Biochemist: The target is the HTH-type transcriptional regulator NsrR from Alicyclobacillus: MNLTLFTDYALRVLIYTANQPAGKLVQVDEIARVYGISRNHLTKAVHRLGQVGYLETVRGRGGGMRLAMPPNDIRIGDVVRDGRRLRRSGVLCER

The starting minibinder is: DSRGSLLYFLREAGRAARKFVEAAAKKGSERARRIIEAYGMTLIIKNAIVVAASEDPDERERAKRRLREFGFDDDEIDRMARALAKQLFND

Here is the predicted structure of the unmutated complex.
Amino acid sequence: MNLTLFTDYALRVLIYTANQPAGKLVQVDEIARVYGISRNHLTKAVHRLGQVGYLETVRGRGGGMRLAMPPNDIRIGDVVRDGRRLRRSGVLCER
Amino acid sequence: DSRGSLLYFLREAGRAARKFVEAAAKKGSERARRIIEAYGMTLIIKNAIVVAASEDPDERERAKRRLREFGFDDDEIDRMARALAKQLFND
């Protein structure tokens, strides 16, 4: 089975953010650097996760993002199902 | 805690990933450890998704082997995969 680029990035954002110390805000640029991936594609995934209600962004100096709901309420299979719209060969398909 | 949730996978994948990190990065910074943990957790979860939903039996078996390399037994792999399958295919 192949994950869409969106789904791959969404999972990386959720896992990375959830694995930070409680209360720590995470920067999109940090995740992009860690994984060596496009900030623009990552920003699109972050925006969608915010729309769905998985992430909360804090604007301004010292801002960032964090989970908007308890990790127990985020269902991994739902994240994948929402992202399955475009099927590609392999994990990383940029279209 | 609910199977298939991010919390469930953080605990299951996190436990396995932290053991891997401790073997590979004994004196690494806390930041470096968390980065490697996130990579490990991502790999574990992606392979569990393949076991749950791939239509190719060879792909599923390769994913199971990778999960065994992280230290999961077949019962644990099946539980992870079943939880994901319910979410992937449930309306």

Structural biologist: All structures and effects discussed here are unverified model predictions, computed rather than measured.

Biochemist: Does the D1E/E59H candidate gain or lose affinity?

Structural biologist: It is predicted to lose a great deal, so we keep the starting design. Binder E59 hydrogen-bonds to the backbone of target M1, whereas H59 makes no lasting contact. The new E1 only grazes target N72. Losing that hydrogen bond may matter, but the two mutations aren't separated.

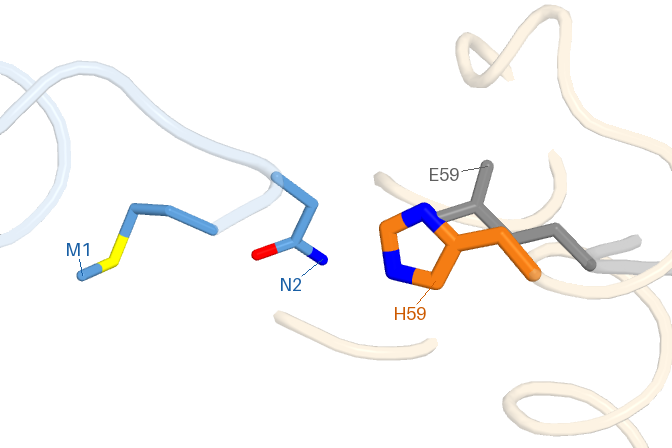
E59H near target M1 and N2, with the old side chain gray, the new one orange and target residues blue. The close-ups each come from a single predicted structure, whose polar contacts are dashed; the text goes by what most predictions agree on, which may be fewer bonds.

Biochemist: Does Y39W/A53V/Q87I weaken or strengthen binding?

Structural biologist: It weakens predicted binding sharply and is dropped. Originally, Y39 and Q87 hydrogen-bond to the backbone of target V34 and G77, and A53 rests against target M1. The model cannot place the mutant reliably, so its contacts offer no explanation.

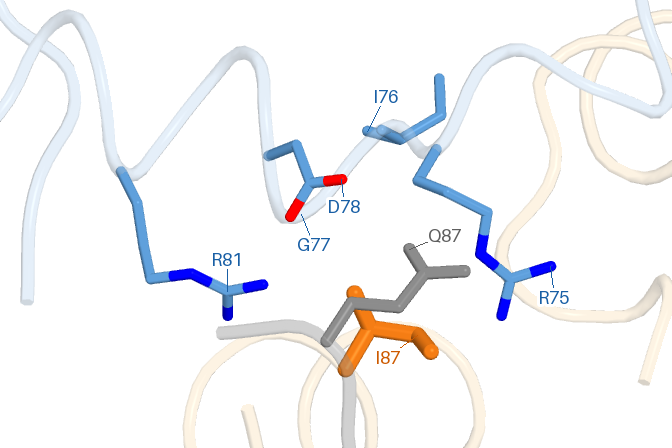
Q87I beside target R75, G77 and R81.

Biochemist: Which way does binding move with S2R/L88I?

Structural biologist: Upward, in the prediction, making this the working design. Where S2 brushes target N72, R2 lies against it, and in later models also forms a salt bridge with target D73. I88 covers target G77 and V80 as leucine does. Either mutation could contribute.

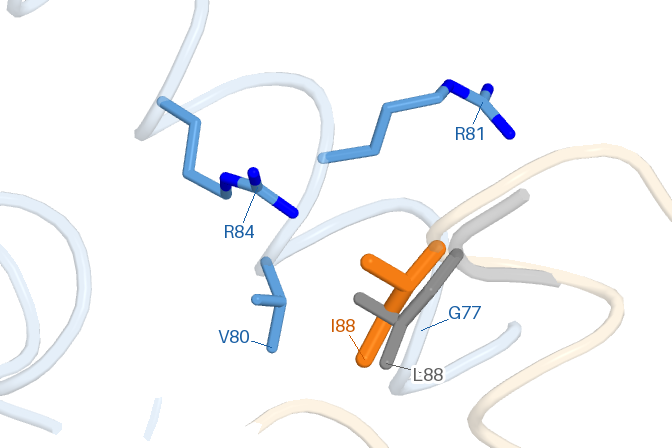
L88I beside target G77, V80 and R84.

Biochemist: Would I35F/Q87N leave binding unaffected?

Structural biologist: Essentially yes, by the model, so neither is kept. F35 extends the contact with target V34 to Y16 and Y35, while N87 trades a hydrogen bond to target G77 for one to D78. Extra contacts need not bring a gain.

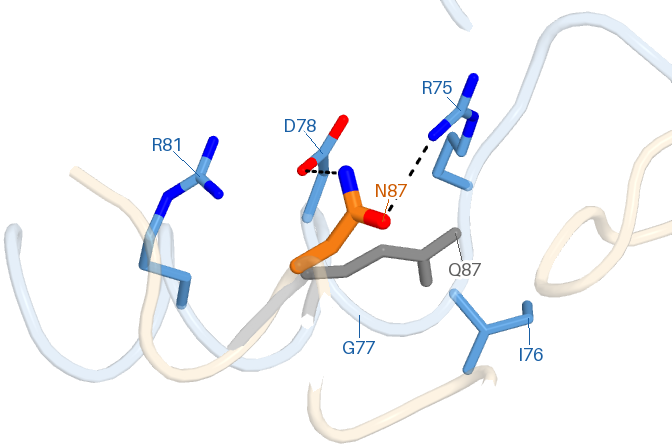
Q87N beside target G77 and D78.

Biochemist: Would you call R34K/A38I/T42V a stronger or weaker binder?

Structural biologist: Stronger, as predicted, and all three enter the working design. I38 reaches target N19 as well as Y16. V42 keeps threonine's contact with target R12 and adds I15 and Y35. K34 hydrogen-bonds to target N19, as arginine does through that residue's backbone. Enlarging alanine and replacing a hydroxyl with a methyl plausibly suit this largely nonpolar patch.

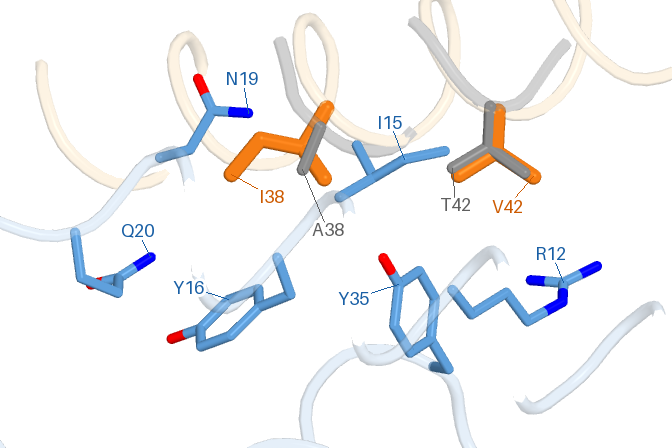
A38I and T42V among target R12, I15, Y16, N19 and Y35.

Biochemist: Relative to the working design, should S5L/F89D raise or lower binding?

Structural biologist: Lower it, most likely, so we discard it. S5 hydrogen-bonds to target N72, which leucine's side chain cannot do. F89 leans on target R84, but aspartate makes no stable contact despite its opposite charge. Binder R2 also loses its salt bridge.

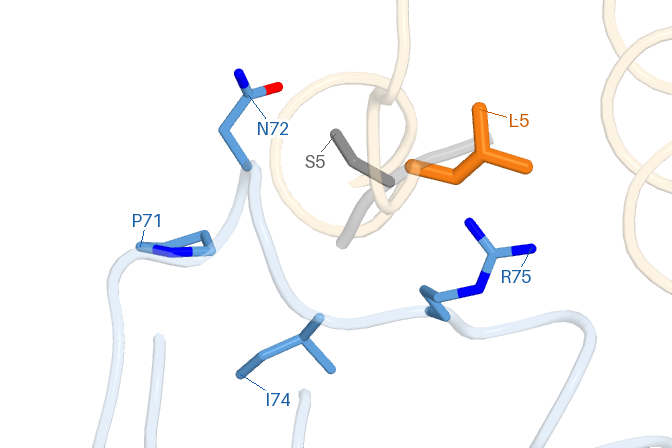
S5L near target N72 and I74.

Biochemist: Does L7Q/M41F gain or lose affinity?

Structural biologist: Neither; predicted affinity holds, and the working design stays. Q7 preserves leucine's contacts with target P71 and N72, including a backbone hydrogen bond that needs no particular side chain. F41 keeps methionine's contact with target N19 but leaves I15.

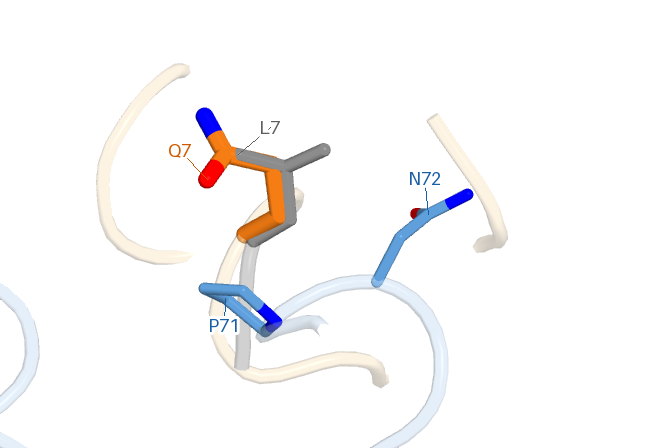
L7Q beside target P71 and N72.

Biochemist: Does L6Y/E55Q weaken or strengthen binding?

Structural biologist: It greatly weakens modelled binding and is rejected. Y6 still touches target P71, I74 and I76, but leucine's backbone hydrogen bonds to P71 and I74 disappear, as does the one from binder G4 to target I76. Position 55 has no regular contact either way, so I suspect the bulky ring displaces the binder's N-terminal segment.

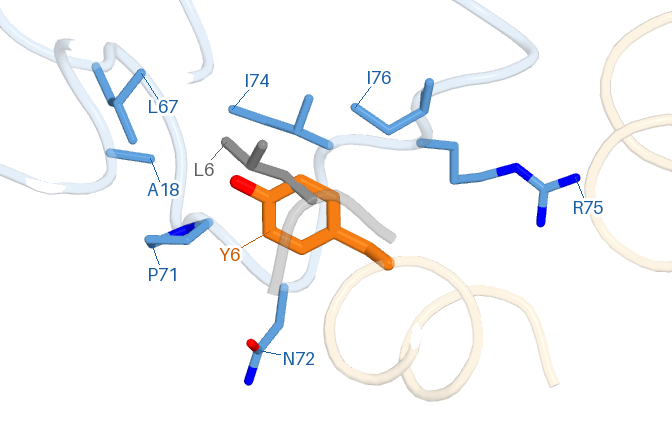
L6Y among target P71, I74 and I76.

Biochemist: In which direction does R2S/Y39E/F72V shift binding?

Structural biologist: No real shift is predicted, and we don't adopt it. S2 gives up the salt bridge to target D73. E39 exchanges tyrosine's contacts with target V34 and Y35 for a salt bridge to R12, perhaps compensating. Binder position 72 stays off the interface.

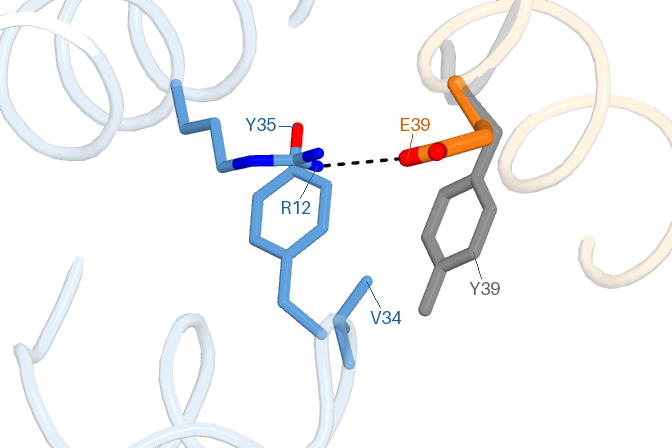
Y39E near target R12, V34 and Y35.

Biochemist: Is it true that D1P/Y39L leaves binding unaffected?

Structural biologist: No, predicted binding rises, and this becomes the working design. P1 skims target N72 just as aspartate does. L39 stays against target Y35 but loses tyrosine's packing and hydrogen bond with V34. That bond appears dispensable, though the contacts don't explain the gain.

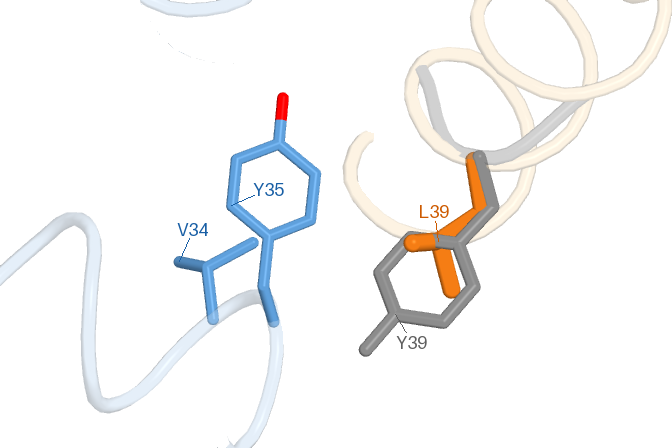
Y39L beside target V34 and Y35.

Biochemist: Is E22A/M41Q/K64R a stronger or weaker binder?

Structural biologist: Comparable in the model, so it isn't carried forward. M41 lies against target I15 and N19, whereas Q41 hydrogen-bonds to N19, apparently an even exchange. Binder positions 22 and 64 don't engage the target.

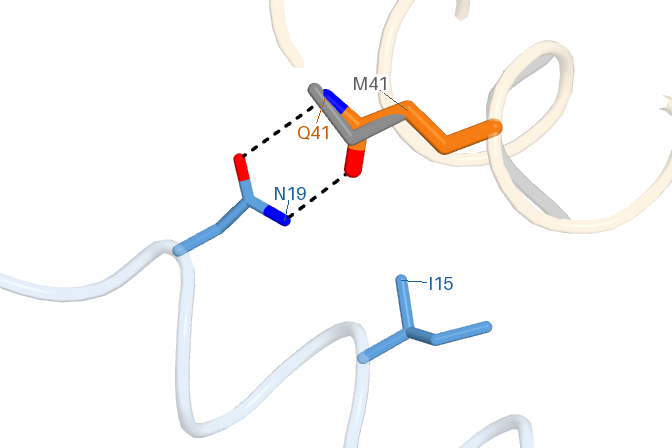
M41Q beside target I15 and N19.

Biochemist: Would K34A/V42A/D91I raise or lower binding?

Structural biologist: The model expects it to lower binding, so we set it aside. A34 loses lysine's contact with target N19. A42 hardly reaches target I15 and Y35, and leaves R12, all of which valine covers. Binder K46 also loses its salt bridge to target D8. Position 91 remains uninvolved, so the shortened side chains are the likelier cause.

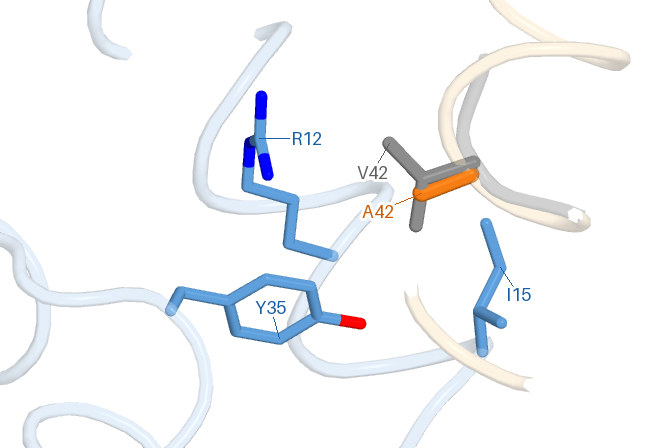
V42A near target R12, I15 and Y35.

Biochemist: Does L39P/D75A gain or lose affinity?

Structural biologist: It loses predicted affinity and isn't kept. P39 still meets target Y35, and binder position 75 has no lasting contact before or after. Proline lacks the backbone NH that a helix uses, so it may distort the binder's second helix; nearby I35 does lose contact with target V34.

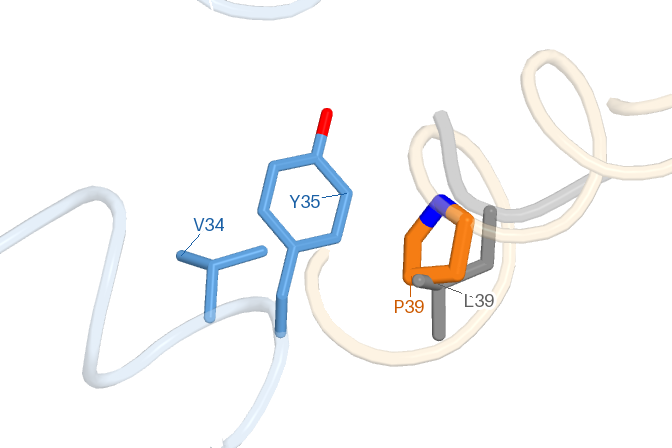
L39P beside target V34 and Y35.

Biochemist: Does L39K/R79E weaken or strengthen binding?

Structural biologist: Neither; computed binding is steady, and L39 stays. Lysine's long chain keeps the contact with target Y35, adds V34 and hydrogen-bonds to that residue's backbone, without evident benefit. Binder position 79 is off the interface.

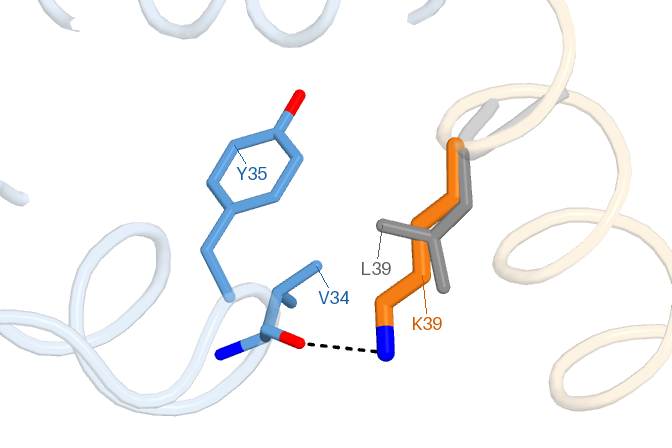
L39K beside target V34 and Y35.

Biochemist: Which way does F9L/M41Q move binding?

Structural biologist: Neither way appreciably, in the prediction, so the working design stands. L9 rests on target I76 as phenylalanine does, suggesting that the ring is optional. Q41 again replaces packing with a hydrogen bond to target N19.

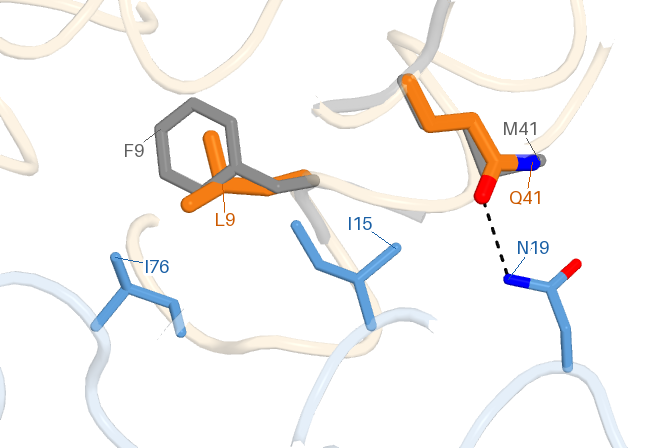
F9L and M41Q with target I15, N19 and I76.

Biochemist: Would F20Y/A25S/K27G leave binding unaffected?

Structural biologist: Yes, essentially unaffected in the model, and we pass over it. None of these positions holds a contact with the target, before or after mutation.

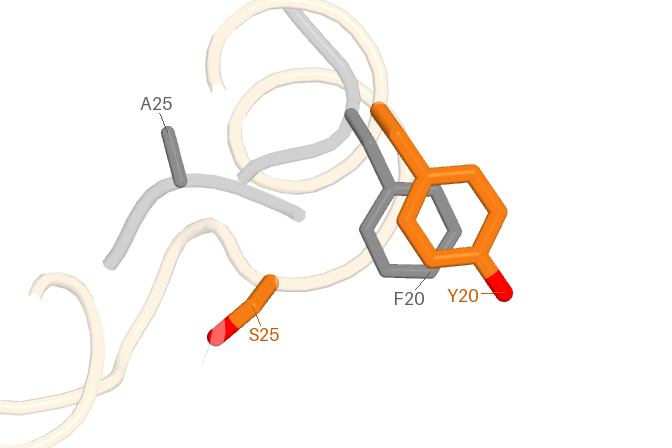
F20Y and A25S, with no target residue close enough to draw.

Biochemist: Does L10Y/I49V/Q87E make a stronger or weaker binder?

Structural biologist: Weaker, by prediction, so it is discarded. Y10 keeps leucine's contact with target A18 and adds a hydrogen bond to N19, while V49 retains target V80 and adds L3. E87 gains a salt bridge to target R75, but loses glutamine's hydrogen bond to G77 and puts negative charge near D78. Repulsion there may contribute, as may binder R2 losing its salt bridge.

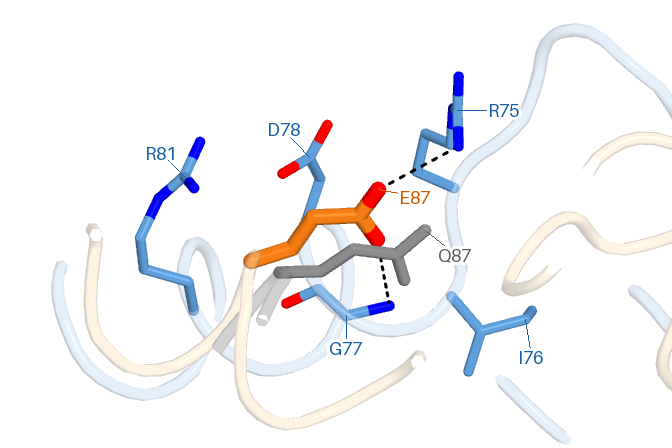
Q87E near target R75, G77 and D78.

Biochemist: Should M41Q/D75S raise or lower binding?

Structural biologist: Neither; predicted binding is about the same, so we don't keep it. Q41 once more swaps packing on target I15 and N19 for a hydrogen bond to N19, and binder position 75 stays clear of the target.

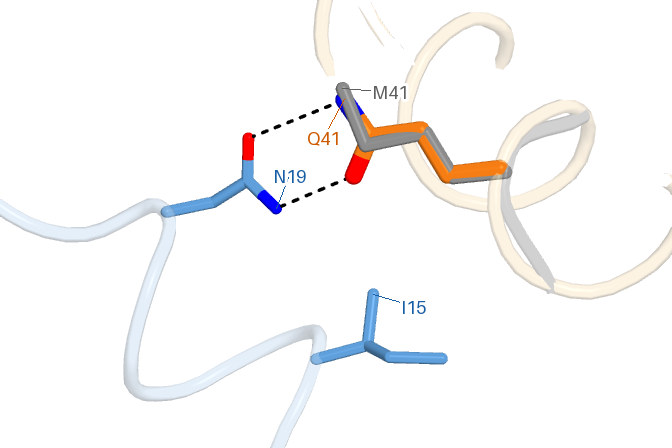
M41Q next to target I15 and N19.

Biochemist: Which design is best overall?

Structural biologist: The one combining S2R/L88I, R34K/A38I/T42V and D1P/Y39L. It is predicted to bind far better than the start, with a confidently modelled interface.

Its sequence is: PRRGSLLYFLREAGRAARKFVEAAAKKGSERARKIIEILGMVLIIKNAIVVAASEDPDERERAKRRLREFGFDDDEIDRMARALAKQIFND

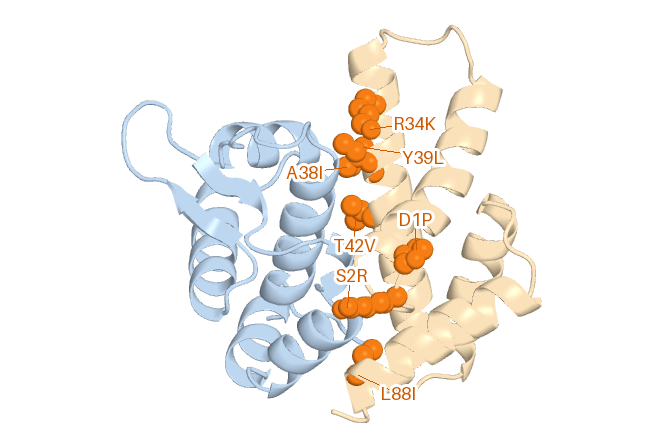
The final complex, with the target pale blue, the binder pale orange and side chains that differ from the start as orange spheres.

Biochemist: What does this target want from a binder?

Structural biologist: The predictions favor an N-terminal segment whose backbone pairs with target P71, I74 and I76, with leucine at binder position 6 and serine at 5 bonding to target N72. Along the binder's second helix, they favor medium-sized aliphatic side chains, I38, L39 and V42, against target I15, Y16 and Y35, with K46 near target D8. Binder E59 holds target M1, while Q87 and I88 cover the stretch around target G77 and V80.

Binder positions 7, 9, 35 and 41 appear tolerant, and 39 also accepts lysine. The predictions argue against a bulky ring at 6, proline at 39, trimming 34 and 42 to alanine, removing the hydrogen bonds at 5 and 59, and acidic charge at 87. Every candidate combines mutations, so these individual preferences remain inferences.